# Replacing residues in a minibinder against a Nocardia ESAT-6-like protein

Our target is an ESAT-6-like protein from Nocardia, or possibly one domain of it. The site we are looking at is a long, mostly helical surface, and against it lies a 91-residue minibinder with two helices.

Here is the target: MLYNSNTISGLISELEGYHRTITTERENAQTAATQLINQAWQSGDDGGASAAFHQKHNKLIEDLDGLLLTLSKGITHVNDAVTKAKSTDTKVAGDFTW

And here is the starting binder: SSELEELAEIARKAVKSYPNQWKPIEKARPTIKAIVKEMASSKASEEEKEEAYKIAKEFAKKSDPLEHAIAQIKSAMAELRDALKEEEKSQ

Co-folded model of the target and the binder:
């Protein structure tokens, strides 16, 4: 087969699953980080550890959001390309020969 | 004491959560490469193939530093956990 839209559709389904999982893990990490920071404020001076962690965590969340956007763009692009390829498969020509 | 145990459990759960973020990213990378390969041998236009390749390279570039960044965050969380335990003892 020179082109297999079923294979690409299966791979896209895998990517959609990874997008969901990354999103869920991002939310879980944000929740855990928020809880830890709140507890650090209740416990007093931590030598700056909470600020250092918070800065690194916020940067990671920003980077994950950019990664998720790039993944979404890729999924959309490939889906559009597959849809276009299917619509140019000329069933009409075959129908009219009979 | 019970506050120390609660803080330690929160920190432990937070550290455990961060490694899982990399695993699905790691798995997505070869799947994206496979899609680009399938598109390269497809009837898609050269413009569509080039765009898919560009997006795949962008994903790789954005994901490359994340494994290290996650490891650094785990280290910072452990430092925070240890600092909180030390502060509780001093009170």
């Amino acid at each position: 087969m020179l082109y297999n839209s079923n294979t690409i559709s299966g791979l896209i389904s895998e990517l959609e699953g990874y997008h969901r999982t990354i999103t869920t893990e991002r939310e879980n990490a944000q929740t855990a980080a928020t809880q830890l920071i709140n507890q650090a404020w209740q416990s007093g001076d931590d030598g700056g550890a909470s600020a250092a962690f918070h800065q690194k965590h916020n940067k990671l969340i920003e980077d994950l959001d950019g990664l998720l956007l790039t993944l979404s763009k890729g999924i959309t692009h490939v889906n559009d390309a597959v849809t276009k390829a299917k619509s140019t498969d000329t069933k009409v020509a075959g129908d009219f020969t009979w | 004491s019970s506050e120390l145990e609660e803080l330690a459990e929160i920190a432990r759960k937070a550290v455990k959560s961060y490694p899982n973020q990399w695993k699905p990213i790691e798995k997505a990378r070869p799947t994206i490469k496979a899609i680009v390969k399938e598109m390269a041998s497809s009837k898609a236009s050269e413009e569509e193939k080039e765009e898919a390749y560009k997006i795949a390279k962008e994903f790789a570039k954005k994901s490359d530093p994340l494994e290290h960044a996650i490891a650094q965050i785990k280290s910072a969380m452990a430092e925070l956990r240890d600092a909180l335990k030390e502060e509780e003892k001093s009170q």

Every structure and every effect on binding that follows is predicted by computation, not measured.

Each trial makes one or two replacements in the parent sequence, meaning the best binder so far. A variant becomes the parent only if it does better.

## Trial 1: P24A

Let's begin in the binder's first helix with P24A. The proline rests against target T21 and I22.

Computed binding goes up, and P24A enters the parent sequence. Alanine keeps both contacts and also touches target Y18, while binder S17 gains a hydrogen bond to target E25. Proline lacks the backbone NH that helices use for hydrogen bonding, so alanine probably lets this stretch settle more comfortably.

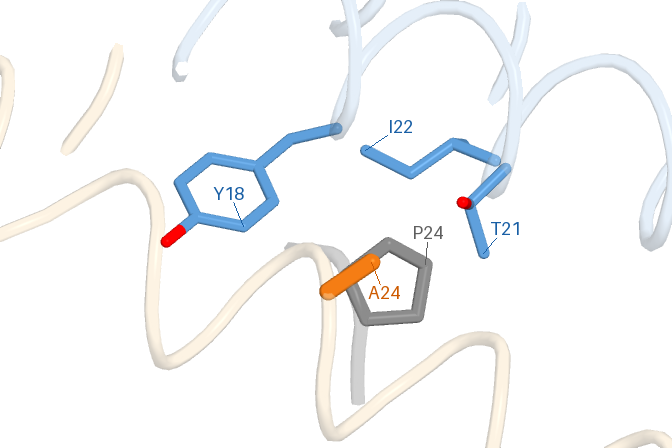
P24A beside target Y18, T21 and I22, with the old side chain gray, the new one orange and target residues blue. Dashes in these pictures mark polar contacts in a single prediction; the discussion ignores those that don't recur across predictions.

## Trial 2: E51T and I73N

Now we cross to the second helix for E51T and I73N. The glutamate touches target H77, and the isoleucine lies against target F53, K56 and L60.

The pair raises computed binding, so both are carried forward. Threonine still meets target H77. Asparagine gives up target F53, keeps K56 and L60, and forms hydrogen bonds to the backbone of K56 and H57. Those bonds are an attractive explanation, but we cannot divide the credit between two replacements made together.

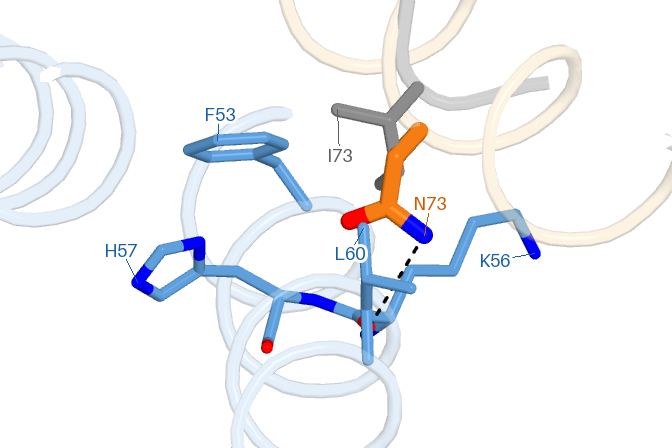
I73N with target F53, K56, H57 and L60.

## Trial 3: S17A and L66V

Next come S17A and L66V. The serine hydrogen-bonds to target E25, while the leucine only grazes target L60, D63, L64 and L67.

Here computed binding goes down, and we keep the parent. Alanine touches target E25 and A29 but cannot make the hydrogen bond, and valine remains peripheral. Binder N73 also loses its bond to the backbone of target H57. The missing hydroxyl may be responsible, though valine's poorer fit to helices could also contribute.

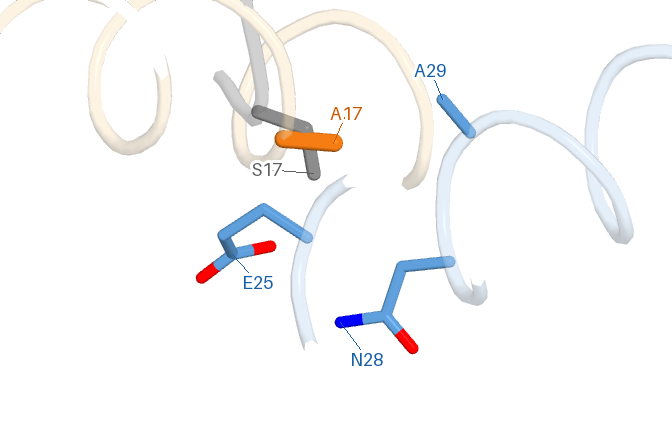
S17A with target E25, N28 and A29.

## Trial 4: E6N

What about E6N? This glutamate, early in the first helix, has no lasting contact with the target.

Computed binding holds steady, and the parent stays. Asparagine finds no partner either, which suggests that the charge here matters little to the interface.

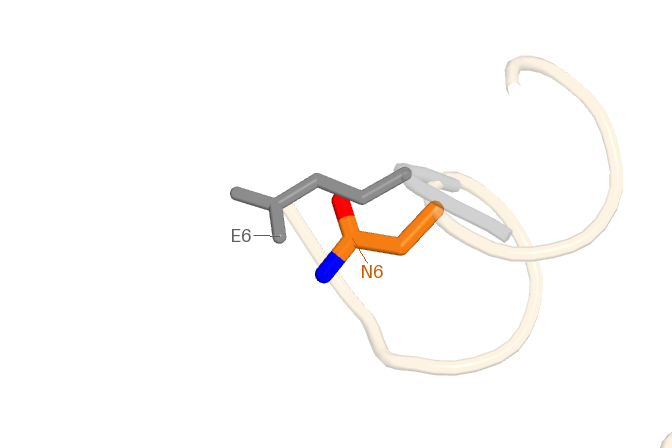
E6N, with no target residue near enough to show.

## Trial 5: K13Q and I55V

K13Q and I55V change one residue in each helix. The lysine brushes target N28, and the isoleucine sits against target K73, G74 and H77.

We see little change in computed binding and keep neither. Glutamine makes no stable contact, and the shorter valine retains only target G74. Apparently the isoleucine's extra reach is dispensable, at least in this pairing.

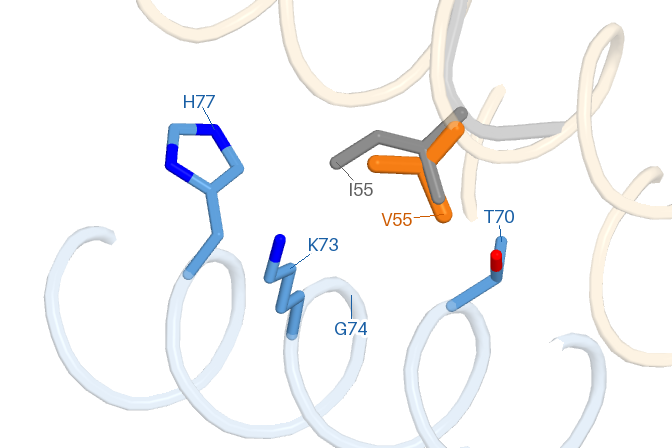
I55V with target T70, K73, G74 and H77.

## Trial 6: A14V

With A14V we enlarge a first-helix alanine that just reaches target A32.

Computed binding drops, so the alanine stays. Valine makes fuller contact with target A32 and A33, but look at its neighbours. Binder S17 loses its hydrogen bond to target E25, binder Y18 loses target A29, and binder M77 loses target A32. The branched side chain probably acts as a wedge, gaining contact at their expense.

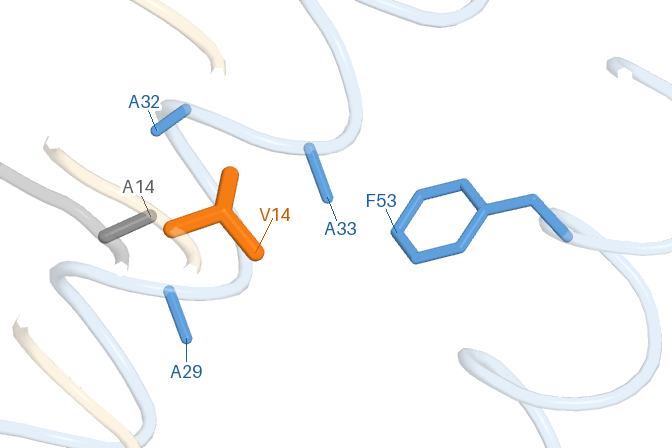
A14V with target A29, A32, A33 and F53.

## Trial 7: Q72D

Q72D puts a negative charge in the second helix, where the glutamine lightly touches target K56.

Computed binding is essentially unchanged, and the parent stands. You might expect a salt bridge, but aspartate also only skims that lysine. It seems too peripheral to benefit from the opposite charge.

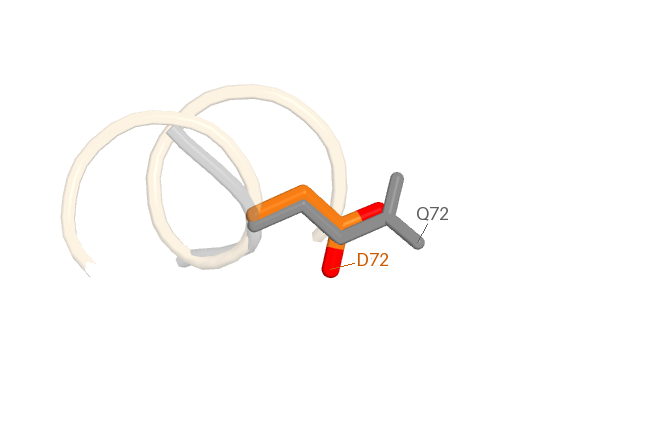
Q72D, with no target residue within drawing distance.

## Trial 8: A24L and A28F

Now consider A24L and A28F, about a turn apart in the first helix. Binder A24 touches target T21 and I22, and binder A28 touches target Y18.

Computed binding goes down sharply, and both replacements are discarded. Leucine keeps the same partners, while phenylalanine reaches target Y18, I22 and L71. Meanwhile, binder S17 and N20 both lose their hydrogen bonds to target E25. The likely problem is too much bulk where the helices approach closely, although we cannot say which replacement costs more.

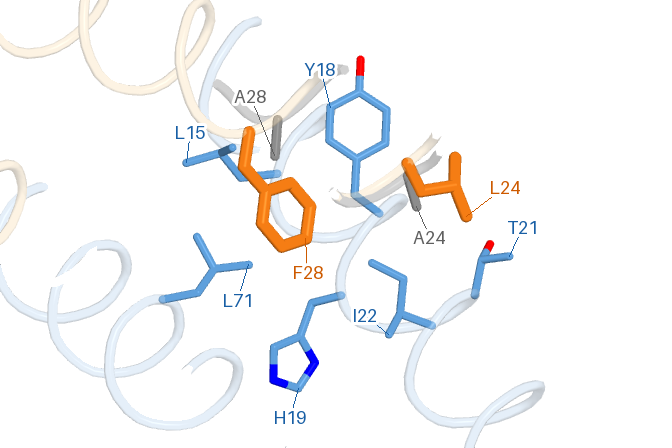
A24L and A28F among target L15, Y18, H19, T21, I22 and L71.

## Trial 9: K43E

K43E reverses a charge in the loop between the binder's helices. The lysine has no consistent partner on the target.

The reversal leaves computed binding about where it is, so we retain lysine. Glutamate touches target L2 but also sits near the negatively charged target D89. These effects may offset each other, or the loop may simply contribute little.

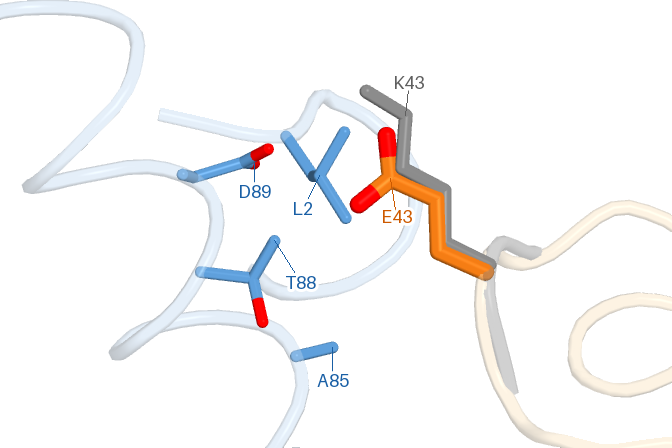
K43E with target L2, A85, T88 and D89.

## Trial 10: L7M and K13Q

Back in the first helix, L7M is paired with K13Q. The leucine contacts target Q39, and the lysine has its glancing contact with target N28.

There is no appreciable shift in computed binding, and neither is adopted. Methionine spreads across target Q35, L36 and Q39, while glutamine again lacks a regular partner. Extra contact near this end of the interface appears to count for little.

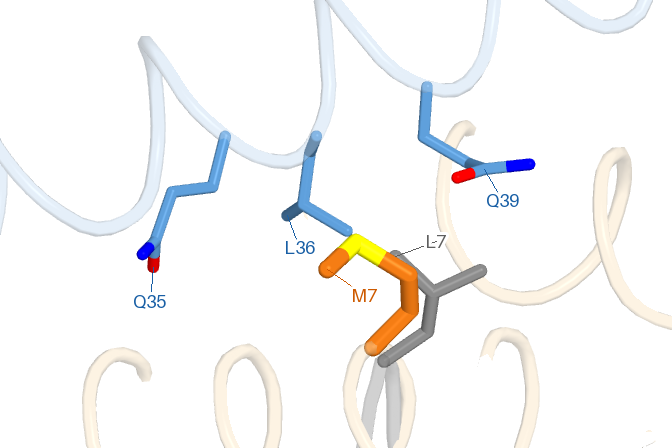
L7M with target Q35, L36 and Q39.

## Trial 11: A34K

A34K puts a long, charged side chain in place of a first-helix alanine that touches target L11.

Computed binding stays level, and the parent is unchanged. Lysine still meets target L11, though binder M39 loses target V78. Presumably the lysine's hydrocarbon stem can lie against the leucine while its charge reaches water.

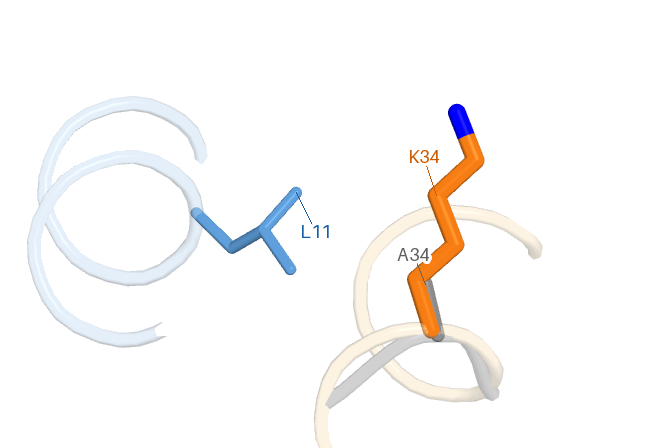
A34K beside target L11.

## Trial 12: I35T

One residue along, we have I35T. The isoleucine sits in a hydrophobic patch formed by target L11, I12, L15 and V78.

Computed binding hardly moves, and we continue with the parent. The smaller, more polar threonine keeps only target V78. The contacts do not explain why that loss is tolerated.

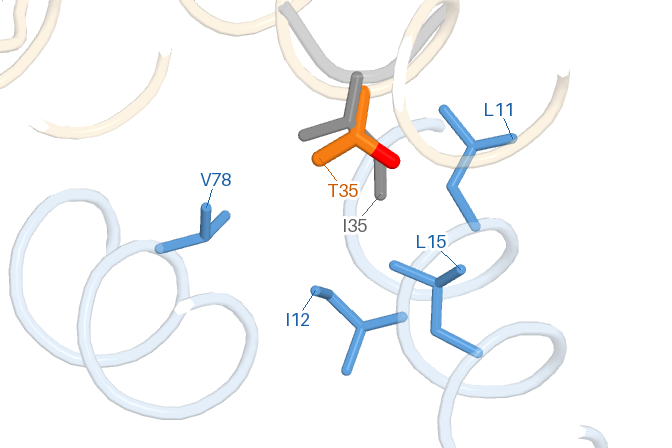
I35T with target L11, I12, L15 and V78.

## Trial 13: E3M and L7M

E3M and L7M place two methionines near the binder's N terminus. The glutamate grazes target Q39, and the leucine rests against it.

The result is about the same computed binding, so neither goes forward. Binder M3 only brushes target Q39 and S43, and binder M7 only brushes target L36 and Q39. These flexible side chains seem to find no snug pocket.

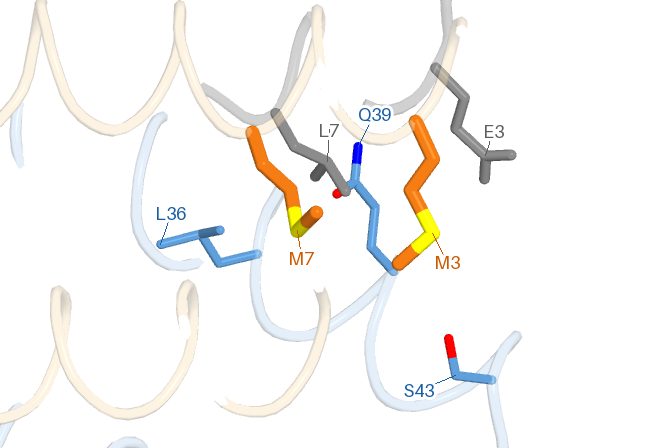
E3M and L7M with target L36, Q39 and S43.

## Trial 14: E38D and F59H

Now take E38D and F59H. The glutamate, in the first helix, lies against target T7 and I8. The phenylalanine, in the second, contacts target L67 and L71.

Computed binding falls steeply, and the parent remains. The variant cannot be placed reliably on the target, so we have no new contacts to interpret. Polar histidine may suit the two leucines poorly, and aspartate has less reach and favors helices less than glutamate. Either replacement, or both, could be responsible.

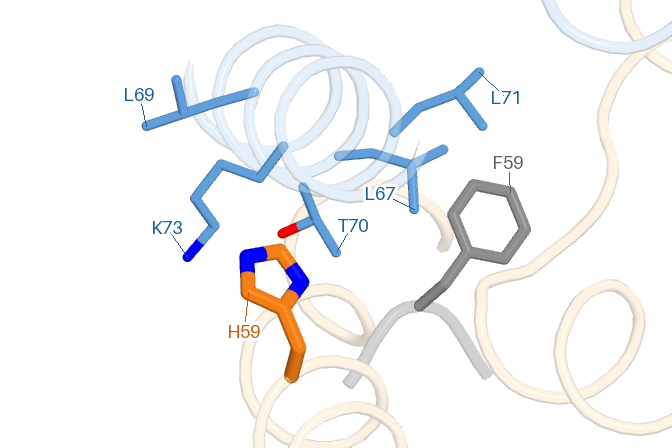
F59H laid onto the parent's pose, with target L67, L69, T70, L71 and K73.

## Trial 15: L7M and M39F

L7M and M39F sit toward opposite ends of the first helix. The leucine touches target Q39, and the original methionine touches target V78.

Computed binding shows no real change, and we keep the parent. Binder M7 now meets target L36, and phenylalanine reaches target I8, V78 and A81. Elsewhere, binder S17 fits less closely against target E25, and binder M77 loses target A33. The gains and losses may roughly balance.

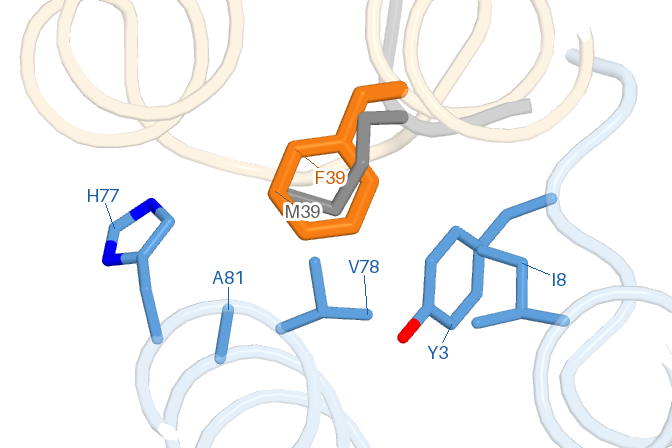
M39F with target Y3, I8, H77, V78 and A81.

## Trial 16: I10L

I10L moves the branch point of a first-helix side chain that contacts target A32 and Q35.

Computed binding is much the same, so isoleucine stays. Leucine touches the same residues, suggesting that either hydrophobic shape serves here.

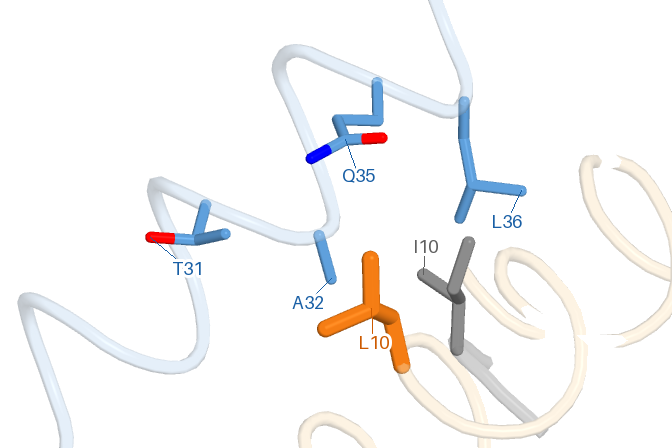
I10L with target T31, A32, Q35 and L36.

## What this target wants from a binder

The best design overall comes from trial 2 and carries P24A, E51T and I73N. Its computed binding is far above that of the starting binder, and its interface is predicted with confidence.

Here is its sequence: SSELEELAEIARKAVKSYPNQWKAIEKARPTIKAIVKEMASSKASEEEKETAYKIAKEFAKKSDPLEHAIAQNKSAMAELRDALKEEEKSQ

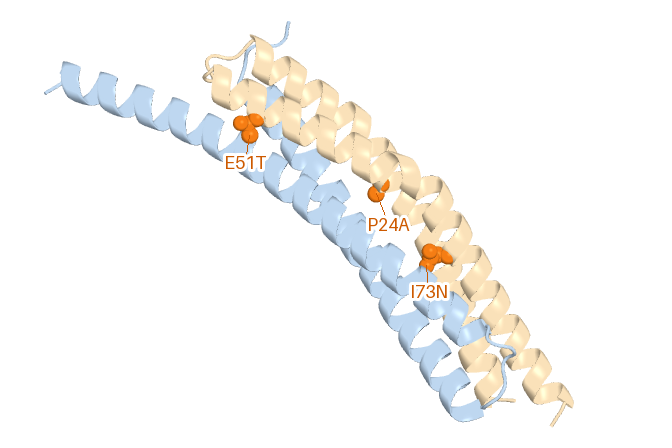
The final complex, with the target pale blue, the binder pale orange and side chains that differ from the start as orange spheres.

So what do the predictions favor? First, they favor small side chains where the helices come close: alanine at binder positions 14, 24 and 28, facing target A32, I22 and Y18. Alanine does better than proline at 24, and added bulk lowers computed binding at 14, or at 24 and 28 together.

Second, they favor well-placed polar groups. Binder S17 and N20 hydrogen-bond to target E25, and every variant with lower computed binding and an interpretable pose loses the S17 bond. Binder N73 bonds to the target backbone, though its benefit is seen only alongside T51. Binder E48 and E58 form modelled salt bridges with target K84 and K73, which no trial tests.

Third, the favored design keeps a long hydrophobic face. Binder F59 covers target L67 and L71, while binder M77 and L80, also untested, meet target L36 and F53. It is prudent to preserve both F59 and E38 in the binder, since replacing them together is so costly.

Binder positions 3, 6, 7, 10, 13, 34, 35, 39, 43, 55 and 72 accept the replacements tried without a clear predicted gain. Above all, the predictions argue against adding bulk just to touch more of the target, especially where it disturbs the hydrogen bonds around target E25.